# Shaping a minibinder against a PIN-family protein

The starting design is a 78-residue minibinder, mostly helical, that finds no convincing way to sit on its target in the model. That target is a putative toxin-antitoxin system toxin component of the PIN family, from Archangiaceae, possibly a single domain of it. Every structure and every change in binding here comes from computation, not experiment.

Target: MPPSPPTPQAPLSLILDTNVVLDLLLFNDPLARGLSEALSVDKLIAWADRDTLTELERVLTFRDFPREGVNRHALLERYRGLVRLAPEATAPVAGVPRCRDRSDQKFLELAARTGAHWLVSKDRQVLSLADRRGLPFEILSLRQASARLAGFSG

Starting design: QIFRLTREEFERYRRKLRDAANNRSFSLEFRRAARFMLNRLSGDGEGISDAQREFLAKFLKRLKRKYKKLKKKKKKKQ

A model of the two together, with the target as the first chain:
């Protein structure tokens, strides 16, 4: 059976947890290269909201977080330029699983609220939810997201 | 260059970070930083860049200093 021809469609959309954002913007992790490139040319939509932006700001300002040579302002501006701001939540979205790491619940809620296709995470507790039935989005590691993008070259 | 942790190093560092993240003798902010660093060590121990290794090493050094200070406080309190 031949595959269906591709059709014009809305860009793939995703949520990035804070550690993935650091891999993109601070560490220049090779695994994040394809993701970074796709975002920079608007092939992907990455959603953020006030709470996820605030978390990135807090992480970059932790007194004990190593930040020698880190230009926090420039990093935040690069991040704001890569993401689209989601509308504020008006009510919880039904069917979103509860994550044992409560600090990550905001990413799950944002993914459901925006209709994002993927939540990309490095957190074992978030990744453990990937096989849950009825999820309105896929949960992927950075490695899995990178592999999917390599196969998506369109 | 890419630096690969051995399985033993990977698990040892994860244990140290988890212990720090759960140690109520440390401030909430430091415990959150330790939790965040724990999450940076991906589950498969895949190679990390020199920049990522240096970042981890700096935090582990700060963690060691914090434990030394905590040990001194407990000794003086006795």
């Amino acid at each position: 059976m031949p595959p269906s021809p591709p059709t014009p469609q809305a860009p793939l959309s995703l949520i990035l947890d804070t550690n993935v954002v650091l891999d993109l913007l601070l560490f220049n992790d090779p695994l994040a290269r394809g993701l970074s490139e796709a975002l920079s040319v608007d092939k992907l939509i990455a959603w953020a909201d006030r709470d996820t932006l605030t978390e990135l700001e807090r992480v970059l300002t932790f007194r004990d977080f190593p930040r020698e040579g880190v230009n926090r302002h420039a990093l935040l501006e690069r991040y704001r330029g890569l993401v689209r701001l989601a509308p504020e939540a008006t009510a919880p979205v039904a069917g979103v699983p509860r994550c044992r790491d409560r600090s990550d619940q905001k990413f799950l809620e944002l993914a459901a609220r925006t209709g994002a296709h993927w939540l990309v995470s490095k957190d074992r507790q978030v990744l453990s939810l990937a096989d849950r039935r009825g999820l309105p989005f896929e949960i992927l590691s950075l490695r899995q997201a990178s592999a999917r993008l390599a196969g998506f070259s369109g | 260059q890419i630096f690969r942790l051995t399985r033993e190093e990977f698990e040892r560092y994860r244990r140290k970070l988890r212990d720090a993240a759960n140690n109520r003798s440390f401030s909430l902010e430091f415990r959150r930083a330790a939790r965040f660093m724990l999450n940076r060590l991906s589950g498969d121990g895949e190679g990390i860049s020199d920049a990522q290794r240096e970042f981890l090493a700096k935090f582990l050094k700060r963690l060691k200093r914090k434990y030394k200070k905590l040990k001194k406080k407990k000794k003086k309190k006795q």

Each step makes one or more mutations in the binder and is compared with the parent, the best design so far. Residues belong to the binder unless marked as the target's.

## Helix 2 and its neighbour, helix 3

Step 1 makes Ala33→Leu in helix 2 and Lys58→Gln in helix 3. Without a reliable pose, neither old residue has a known partner. Do these mutations make the binder less effective?

Prediction: No, more effective, and this becomes the parent. A pose emerges with Leu33 against the target's Phe62, Asp64 and Phe65, and Gln58 against its Pro66. Leucine may supply a hydrophobic foothold beyond alanine's reach, though either mutation could be responsible.

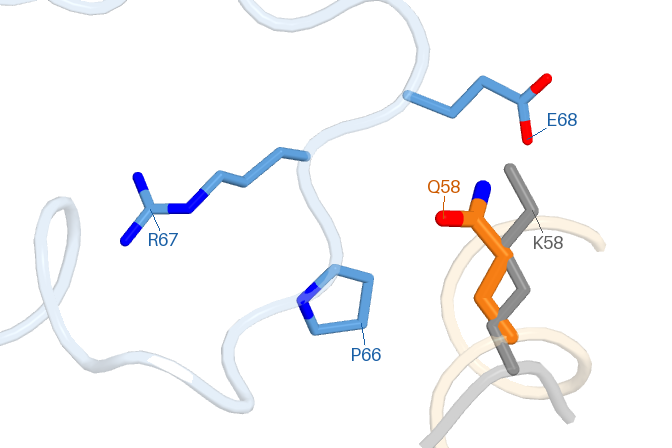
Lys58→Gln near target Pro66, Arg67 and Glu68, with the old side chain gray, the new one orange and the target's residues blue. These views use one predicted model apiece and draw its polar contacts as dashes; the text counts only contacts that most of the models share.

Step 2 combines Phe36→Leu, Phe59→Met and Lys66→Arg. Phe36 rests on the target's Thr18, Asn19 and Val59; Phe59 grazes its Asp64 and Pro66; Lys66 forms a salt bridge with that aspartate. Is binding likely to improve, suffer or hold?

Prediction: It likely holds, so the parent stays. Leu36 keeps target Asn19 and Val59, and Met59 remains a glancing contact. Arg66 preserves the bridge but lies near the target's like-charged Arg63. Small gains and losses may cancel.

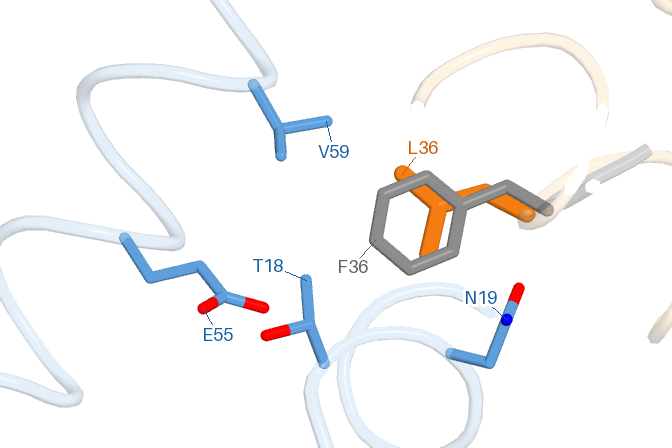
Phe36→Leu beside target Thr18, Asn19, Glu55 and Val59.

Step 3 makes Glu29→Val, Leu33→Asn and Arg35→Trp in helix 2. Glu29 leans on the target's Phe62, Leu33 covers its Phe62, Asp64 and Phe65, and Arg35 has no steady partner. Would this variant lose its grip?

Prediction: Yes, its grip would loosen greatly, and it is dropped. The model no longer settles on a pose. Polar asparagine against aromatic rings is a plausible cause, but the other mutations may share the blame.

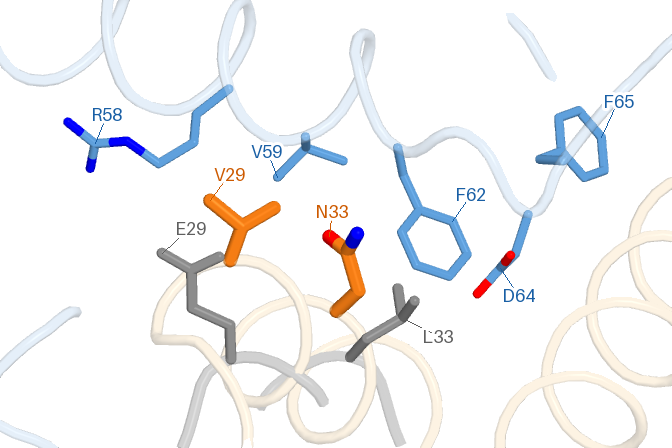
Leu33→Asn and Glu29→Val near target Phe62, Asp64 and Phe65.

Step 4 tries Leu33→Met alone, at that same contact with target Phe62, Asp64 and Phe65. Would it bind better or worse than the parent?

Prediction: Neither; about the same, and leucine stays. Met33 leaves the aspartate but still meets the phenylalanines, suggesting that hydrophobic bulk matters here more than exact shape.

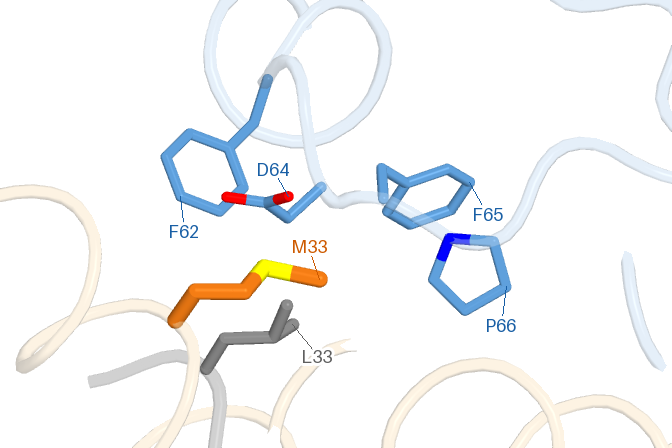
Leu33→Met beside target Phe62, Asp64, Phe65 and Pro66.

Step 5 isolates Phe36→Leu, replacing the ring that lies on target Thr18, Asn19 and Val59. What verdict would you give it?

Prediction: Favourable; binding goes up, and Leu36 is carried forward. It only brushes target Asn19 and Val59, while Arg32 now reaches the target's Phe62. A smaller side chain may let helix 2 settle more comfortably. If so, the accompanying mutations in step 2 masked that benefit.

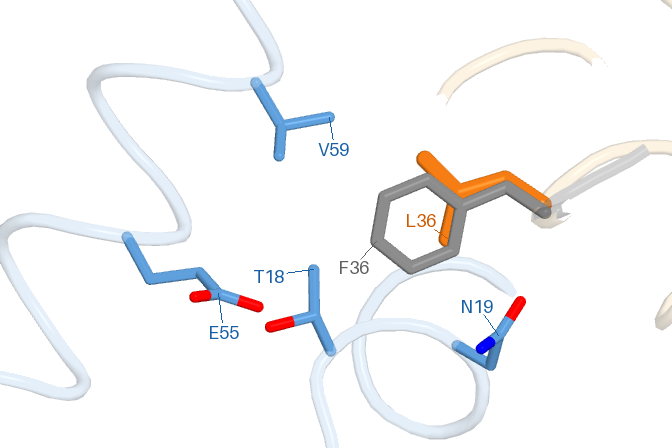
Phe36→Leu with target Thr18, Asn19, Glu55 and Val59.

## Around the target's Phe27 and across the binder

Step 6 makes Ala51→Pro and Gln52→Lys early in helix 3. Both old residues touch the target's Phe27, and Gln52 also hydrogen-bonds to its Asp29. Does the pair make the binder less effective?

Prediction: Yes, less effective, and the parent stands. Pro51 only skims target Leu26 and Phe27. Lys52 keeps the ring contact and bridges to target Asp29, but approaches the target's positive Lys122. Looser packing or repulsion could outweigh the bridge; this step cannot separate them.

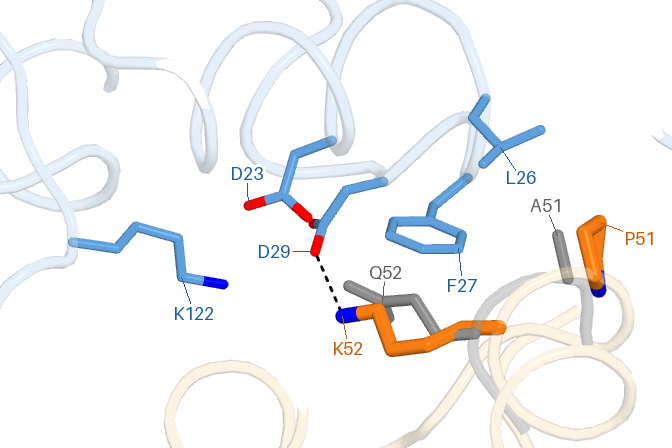
Gln52→Lys and Ala51→Pro near target Asp23, Leu26, Phe27, Asp29 and Lys122.

Step 7 combines Gln52→Lys with Gln58→Ala and Arg62→Ile. Gln52 meets target Phe27 and Asp29 as before. Gln58 lies against the target's Pro66 and Glu68, hydrogen-bonding to the latter's backbone, and Arg62 rests on its Asp64. Do you expect binding to improve, weaken or stay level?

Prediction: It likely weakens sharply, and the variant is discarded. No dependable pose remains. Removing long polar side chains from an acidic target loop may unmoor helix 3, although no single mutation is shown to be the cause.

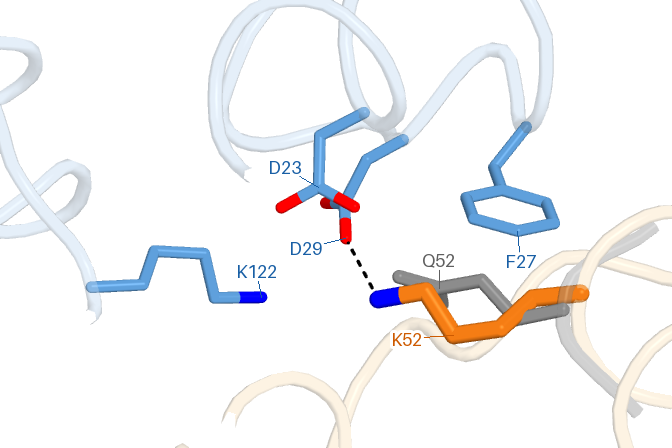
Gln52→Lys with target Asp23, Phe27, Asp29 and Lys122.

Step 8 makes Ile2→Met, Phe3→Val, Arg40→Gln and Ala51→Pro. Ile2 touches target Pro30, Phe3 has no steady partner, and Ala51 touches target Phe27. Arg40, in helix 2, hydrogen-bonds to the target's Asn19, rests on its Phe27 and bridges to its Asp23, close to its Lys122. Would the grip slip?

Prediction: No, it would tighten, and all four mutations enter the parent. Met2 and Pro51 keep their predecessors' partners, and Val3 stays clear. Gln40 gives up the bridge, holds on to target Asn19 and Phe27, and hydrogen-bonds to target Lys122. Asn39 also gains a hydrogen bond to target Asp123. Turning repulsion into a hydrogen bond could explain the gain, though Gln40 is not tested alone.

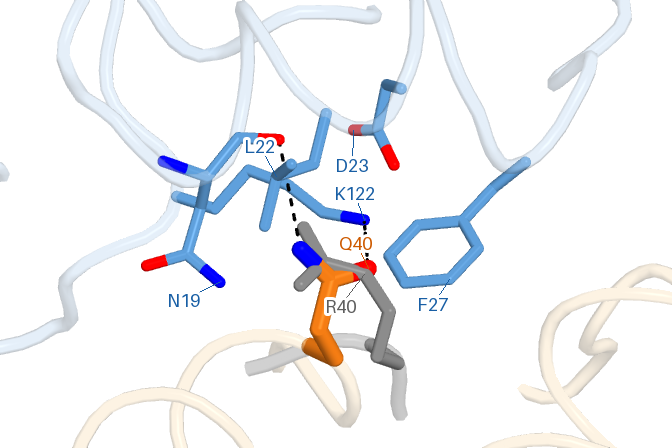
Arg40→Gln among target Asn19, Leu22, Asp23, Phe27 and Lys122.

Step 9 makes Phe10→Trp, Gly45→Tyr, Gln52→Val and Arg62→His. Phe10 grazes target Arg124, and Gly45, in a loop, has no steady partner. Gln52 now hydrogen-bonds to target Asp23 while touching Phe27; Arg62 forms a salt bridge and a backbone hydrogen bond with target Asp64. Would this bind better or worse?

Prediction: Worse than the parent, which is kept. Trp10 and Tyr45 find no lasting contact. Val52 and His62 still touch target Phe27 and Asp64 respectively, but the polar bonds to the aspartates vanish, which probably contributes to the loss.

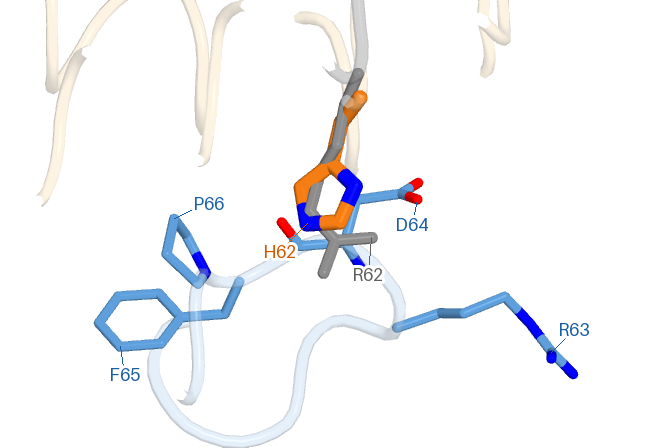
Arg62→His beside target Arg63, Asp64, Phe65 and Pro66.

Step 10 pairs Gly43→Ser with Gln52→Lys. Gly43, late in helix 2, just reaches target Arg124, while Gln52 meets target Asp23 and Phe27. What is your verdict?

Prediction: Favourable; binding rises, and both mutations are retained. Ser43 rests against target Lys122. Lys52 is still near that positive charge, but now bridges to target Asp23 as well as Asp29, and Gln40 adds hydrogen bonds to target Asn19 and Asp23. The contrast with steps 6 and 7 suggests that lysine's value depends on its neighbours, perhaps including the removal of positive Arg40 from this patch.

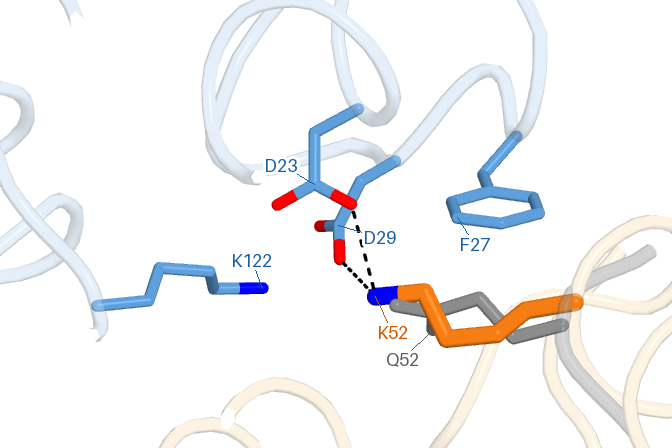
Gln52→Lys among target Asp23, Phe27, Asp29 and Lys122.

Step 11 makes Lys16→Val in helix 1, with Phe30→Leu and Leu38→Tyr in helix 2. Only Phe30 has a steady partner, the target's Asp64. Do these mutations reduce the binder's effectiveness?

Prediction: No, they increase it, giving a new parent. Leu30 keeps the contact, Tyr38 brushes target Arg124, and Val16 stays out of the interface. Met37 now meets target Phe27, but these modest shifts do not clearly explain the gain.

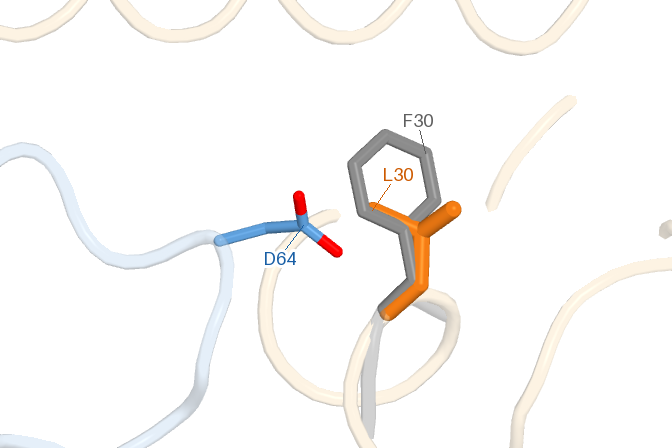
Phe30→Leu next to target Asp64.

## Helix 3 and the edges of the interface

Step 12 makes Glu29→Tyr, Pro51→Ala and Lys52→Glu. Glu29 touches target Phe62. Pro51 and Lys52 touch target Phe27, and Lys52 bridges to target Asp23 and Asp29. Would you estimate that binding is improved, impaired or maintained?

Prediction: Likely impaired, and severely, so the parent stays. Tyr29 adds a hydrogen bond to target Arg58, and Ala51 keeps its contact. Glu52, however, puts a negative charge beside the target's aspartates. Repulsion in place of attraction is the likeliest explanation.

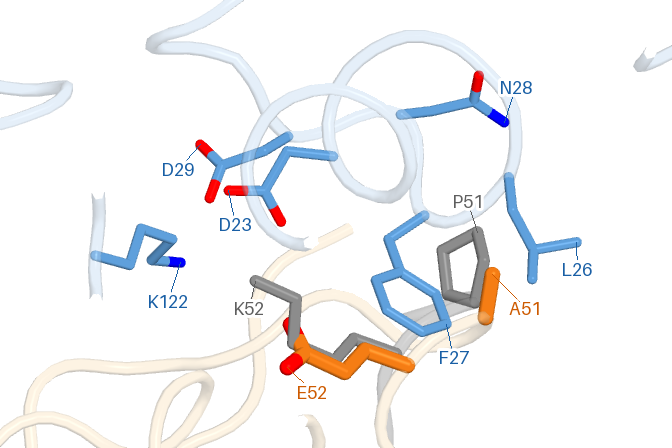
Lys52→Glu and Pro51→Ala near target Asp23, Leu26, Phe27, Asp29 and Lys122.

Step 13 tests Lys52→Phe alone, replacing the side chain that lies on target Phe27 and reaches its Asp23 and Asp29. Would the binder lose grip?

Prediction: Yes, its grip would loosen, and lysine is kept. Phe52 still meets the target's ring but cannot form salt bridges, and Met37 loses its own contact with that ring. Hydrophobic packing alone appears insufficient here.

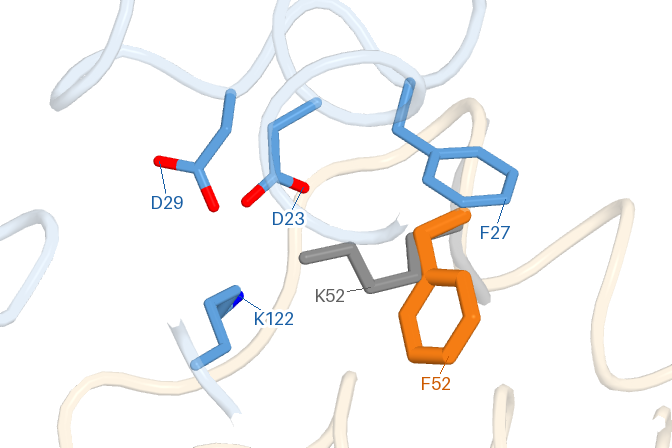
Lys52→Phe beside target Asp23, Phe27, Asp29 and Lys122.

Step 14 combines Lys52→Tyr with Gln58→Tyr. Lys52 has the same ring contact and salt bridges, and Gln58 rests on target Pro66 and Glu68. Would the variant bind better or worse than the parent?

Prediction: Much worse, and it is set aside. Tyr52 retains only target Phe27, and Tyr58 only target Pro66. The missing bridges probably matter again, possibly compounded by the change at position 58.

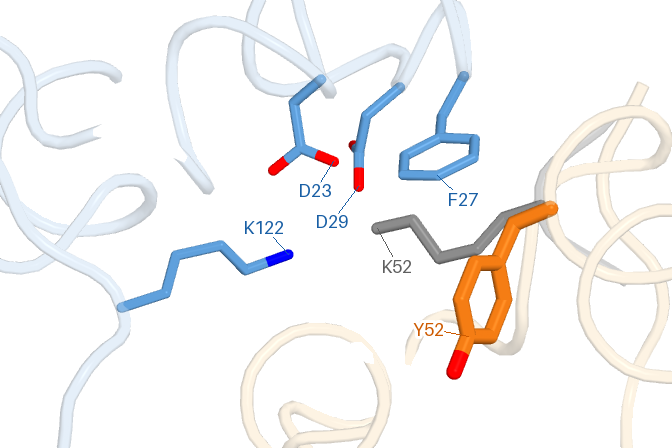
Lys52→Tyr near target Asp23, Phe27, Asp29 and Lys122.

Step 15 pairs Leu30→Glu with Gln58→Tyr. Leu30 touches target Asp64, and Gln58 touches target Pro66 and Glu68. How would you judge this pair?

Prediction: Neutral; binding is flat and the parent is unchanged. Glu30 shifts to target Phe62, Tyr58 lies on target Phe65 and Pro66, and Arg32 gains a bridge to target Asp101. Tyr58 seems tolerable in this company, which points toward Tyr52 as the larger problem in step 14.

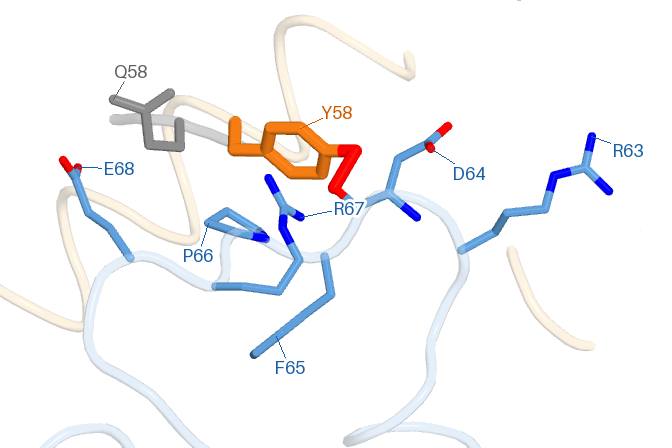
Gln58→Tyr beside target Arg63, Asp64, Phe65, Pro66, Arg67 and Glu68.

Step 16 makes Met2→Val in the first strand and Phe59→Gly in helix 3. Met2 touches target Pro30, and Phe59 rests on target Pro66. Is the resulting binder less effective?

Prediction: Yes, less effective, so neither mutation is kept. Val2 preserves its contact, while Gly59 hardly reaches the proline. Glycine removes a packing surface and tends to destabilize helices, making it the likelier cause.

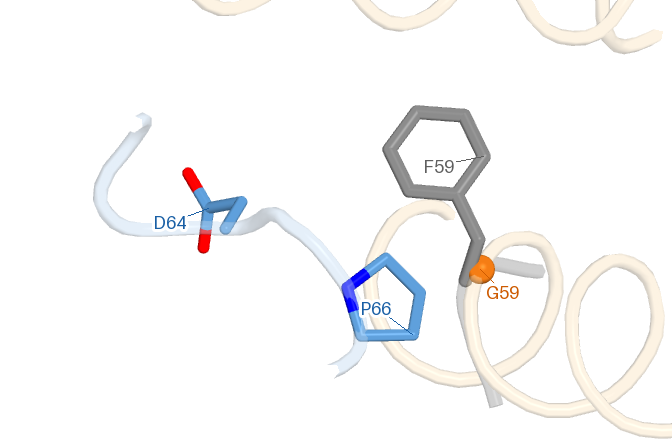
Phe59→Gly near target Asp64 and Pro66.

Step 17 combines Lys52→Tyr with Arg62→Asn. Lys52 bridges to target Asp23 and Asp29, and Arg62 to target Asp64. Is binding likely to rise, fall or hold?

Prediction: It likely falls, and the parent remains. Tyr52 again keeps only target Phe27, while Asn62 offers target Asp64 a neutral hydrogen bond. Asp44 and Glu46 gain bridges to target Arg143, but these apparently do not make up for the lost positive charges.

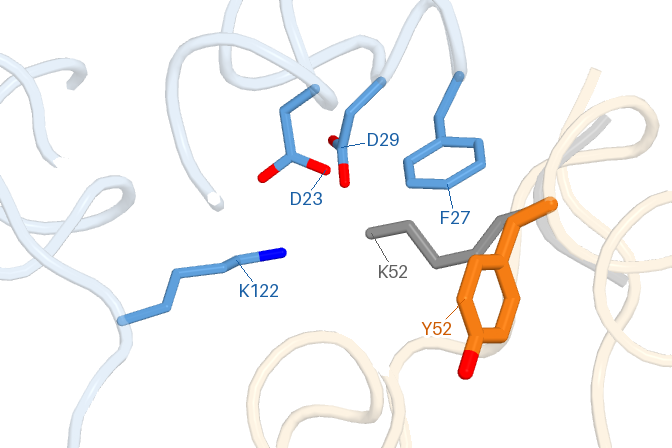
Lys52→Tyr with target Asp23, Phe27, Asp29 and Lys122.

Step 18 makes Glu29→Asp, Asp44→Gly and Arg62→Lys. Glu29 touches target Phe62, and Arg62 bridges to target Asp64. Asp44 bridges to the target's Lys122 and makes a backbone hydrogen bond with its Arg143, but sits near its negative Asp23 and Asp29. Would this variant lose its hold?

Prediction: No, its grip stays about the same, and the parent is kept. Asp29 of the binder preserves its contact, and Lys62 touches target Asp64 without a bridge. Gly44 sheds attraction and repulsion together, which may roughly balance.

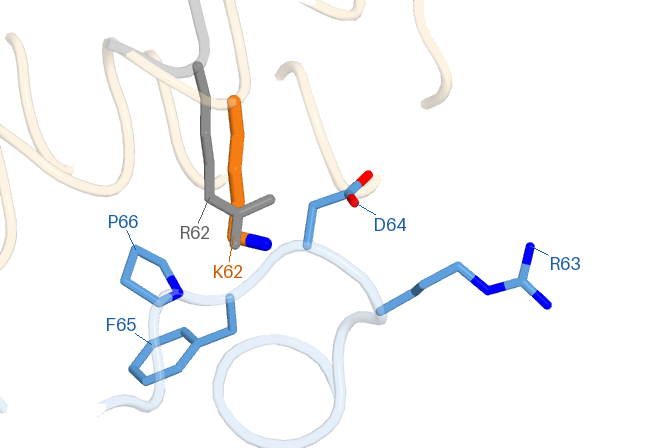
Arg62→Lys beside target Arg63, Asp64, Phe65 and Pro66.

## What this target wants

The best design is the one from step 11, carrying the mutations of steps 1, 5, 8, 10 and 11. It has a confidently modelled interface and is predicted to bind far better than the start.

Final design: QMVRLTREEFERYRRVLRDAANNRSFSLELRRLARLMYNQLSSDGEGISDPKREFLAQFLKRLKRKYKKLKKKKKKKQ

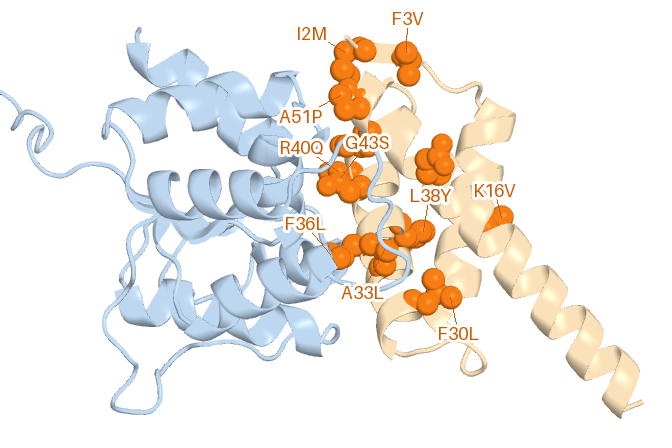
The whole final complex, with the target pale blue, the binder pale orange and the side chains that differ from the start as orange spheres.

The predictions favor an interface carried by helices 2 and 3, with hydrophobic side chains covering the target's exposed rings. Leucine or methionine suits position 33, against target Phe65, and leucine is preferred over phenylalanine at 36. Met37, Pro51 and Phe55 gather around target Phe27, while Phe55, Gln58 and Phe59 meet target Pro66.

Around these patches, they favor polar side chains matched to the local charges. Neutral Gln40 hydrogen-bonds to target Asn19, Asp23 and Lys122. With Gln40 and Ser43 in place, position 52 does best with lysine, reaching target Asp23 and Asp29. Arg32 bridges to target Glu55, and Arg62 and Lys66 to target Asp64, though the bridge from 62 can be lost without a net predicted cost in step 18.

The clearest thing to avoid is trading Lys52 for an aromatic or acidic residue. Asparagine at 33, glycine at 59 and uncharged residues at 62 also appear only in designs predicted to bind less well, but always alongside other mutations, so those cautions are less certain.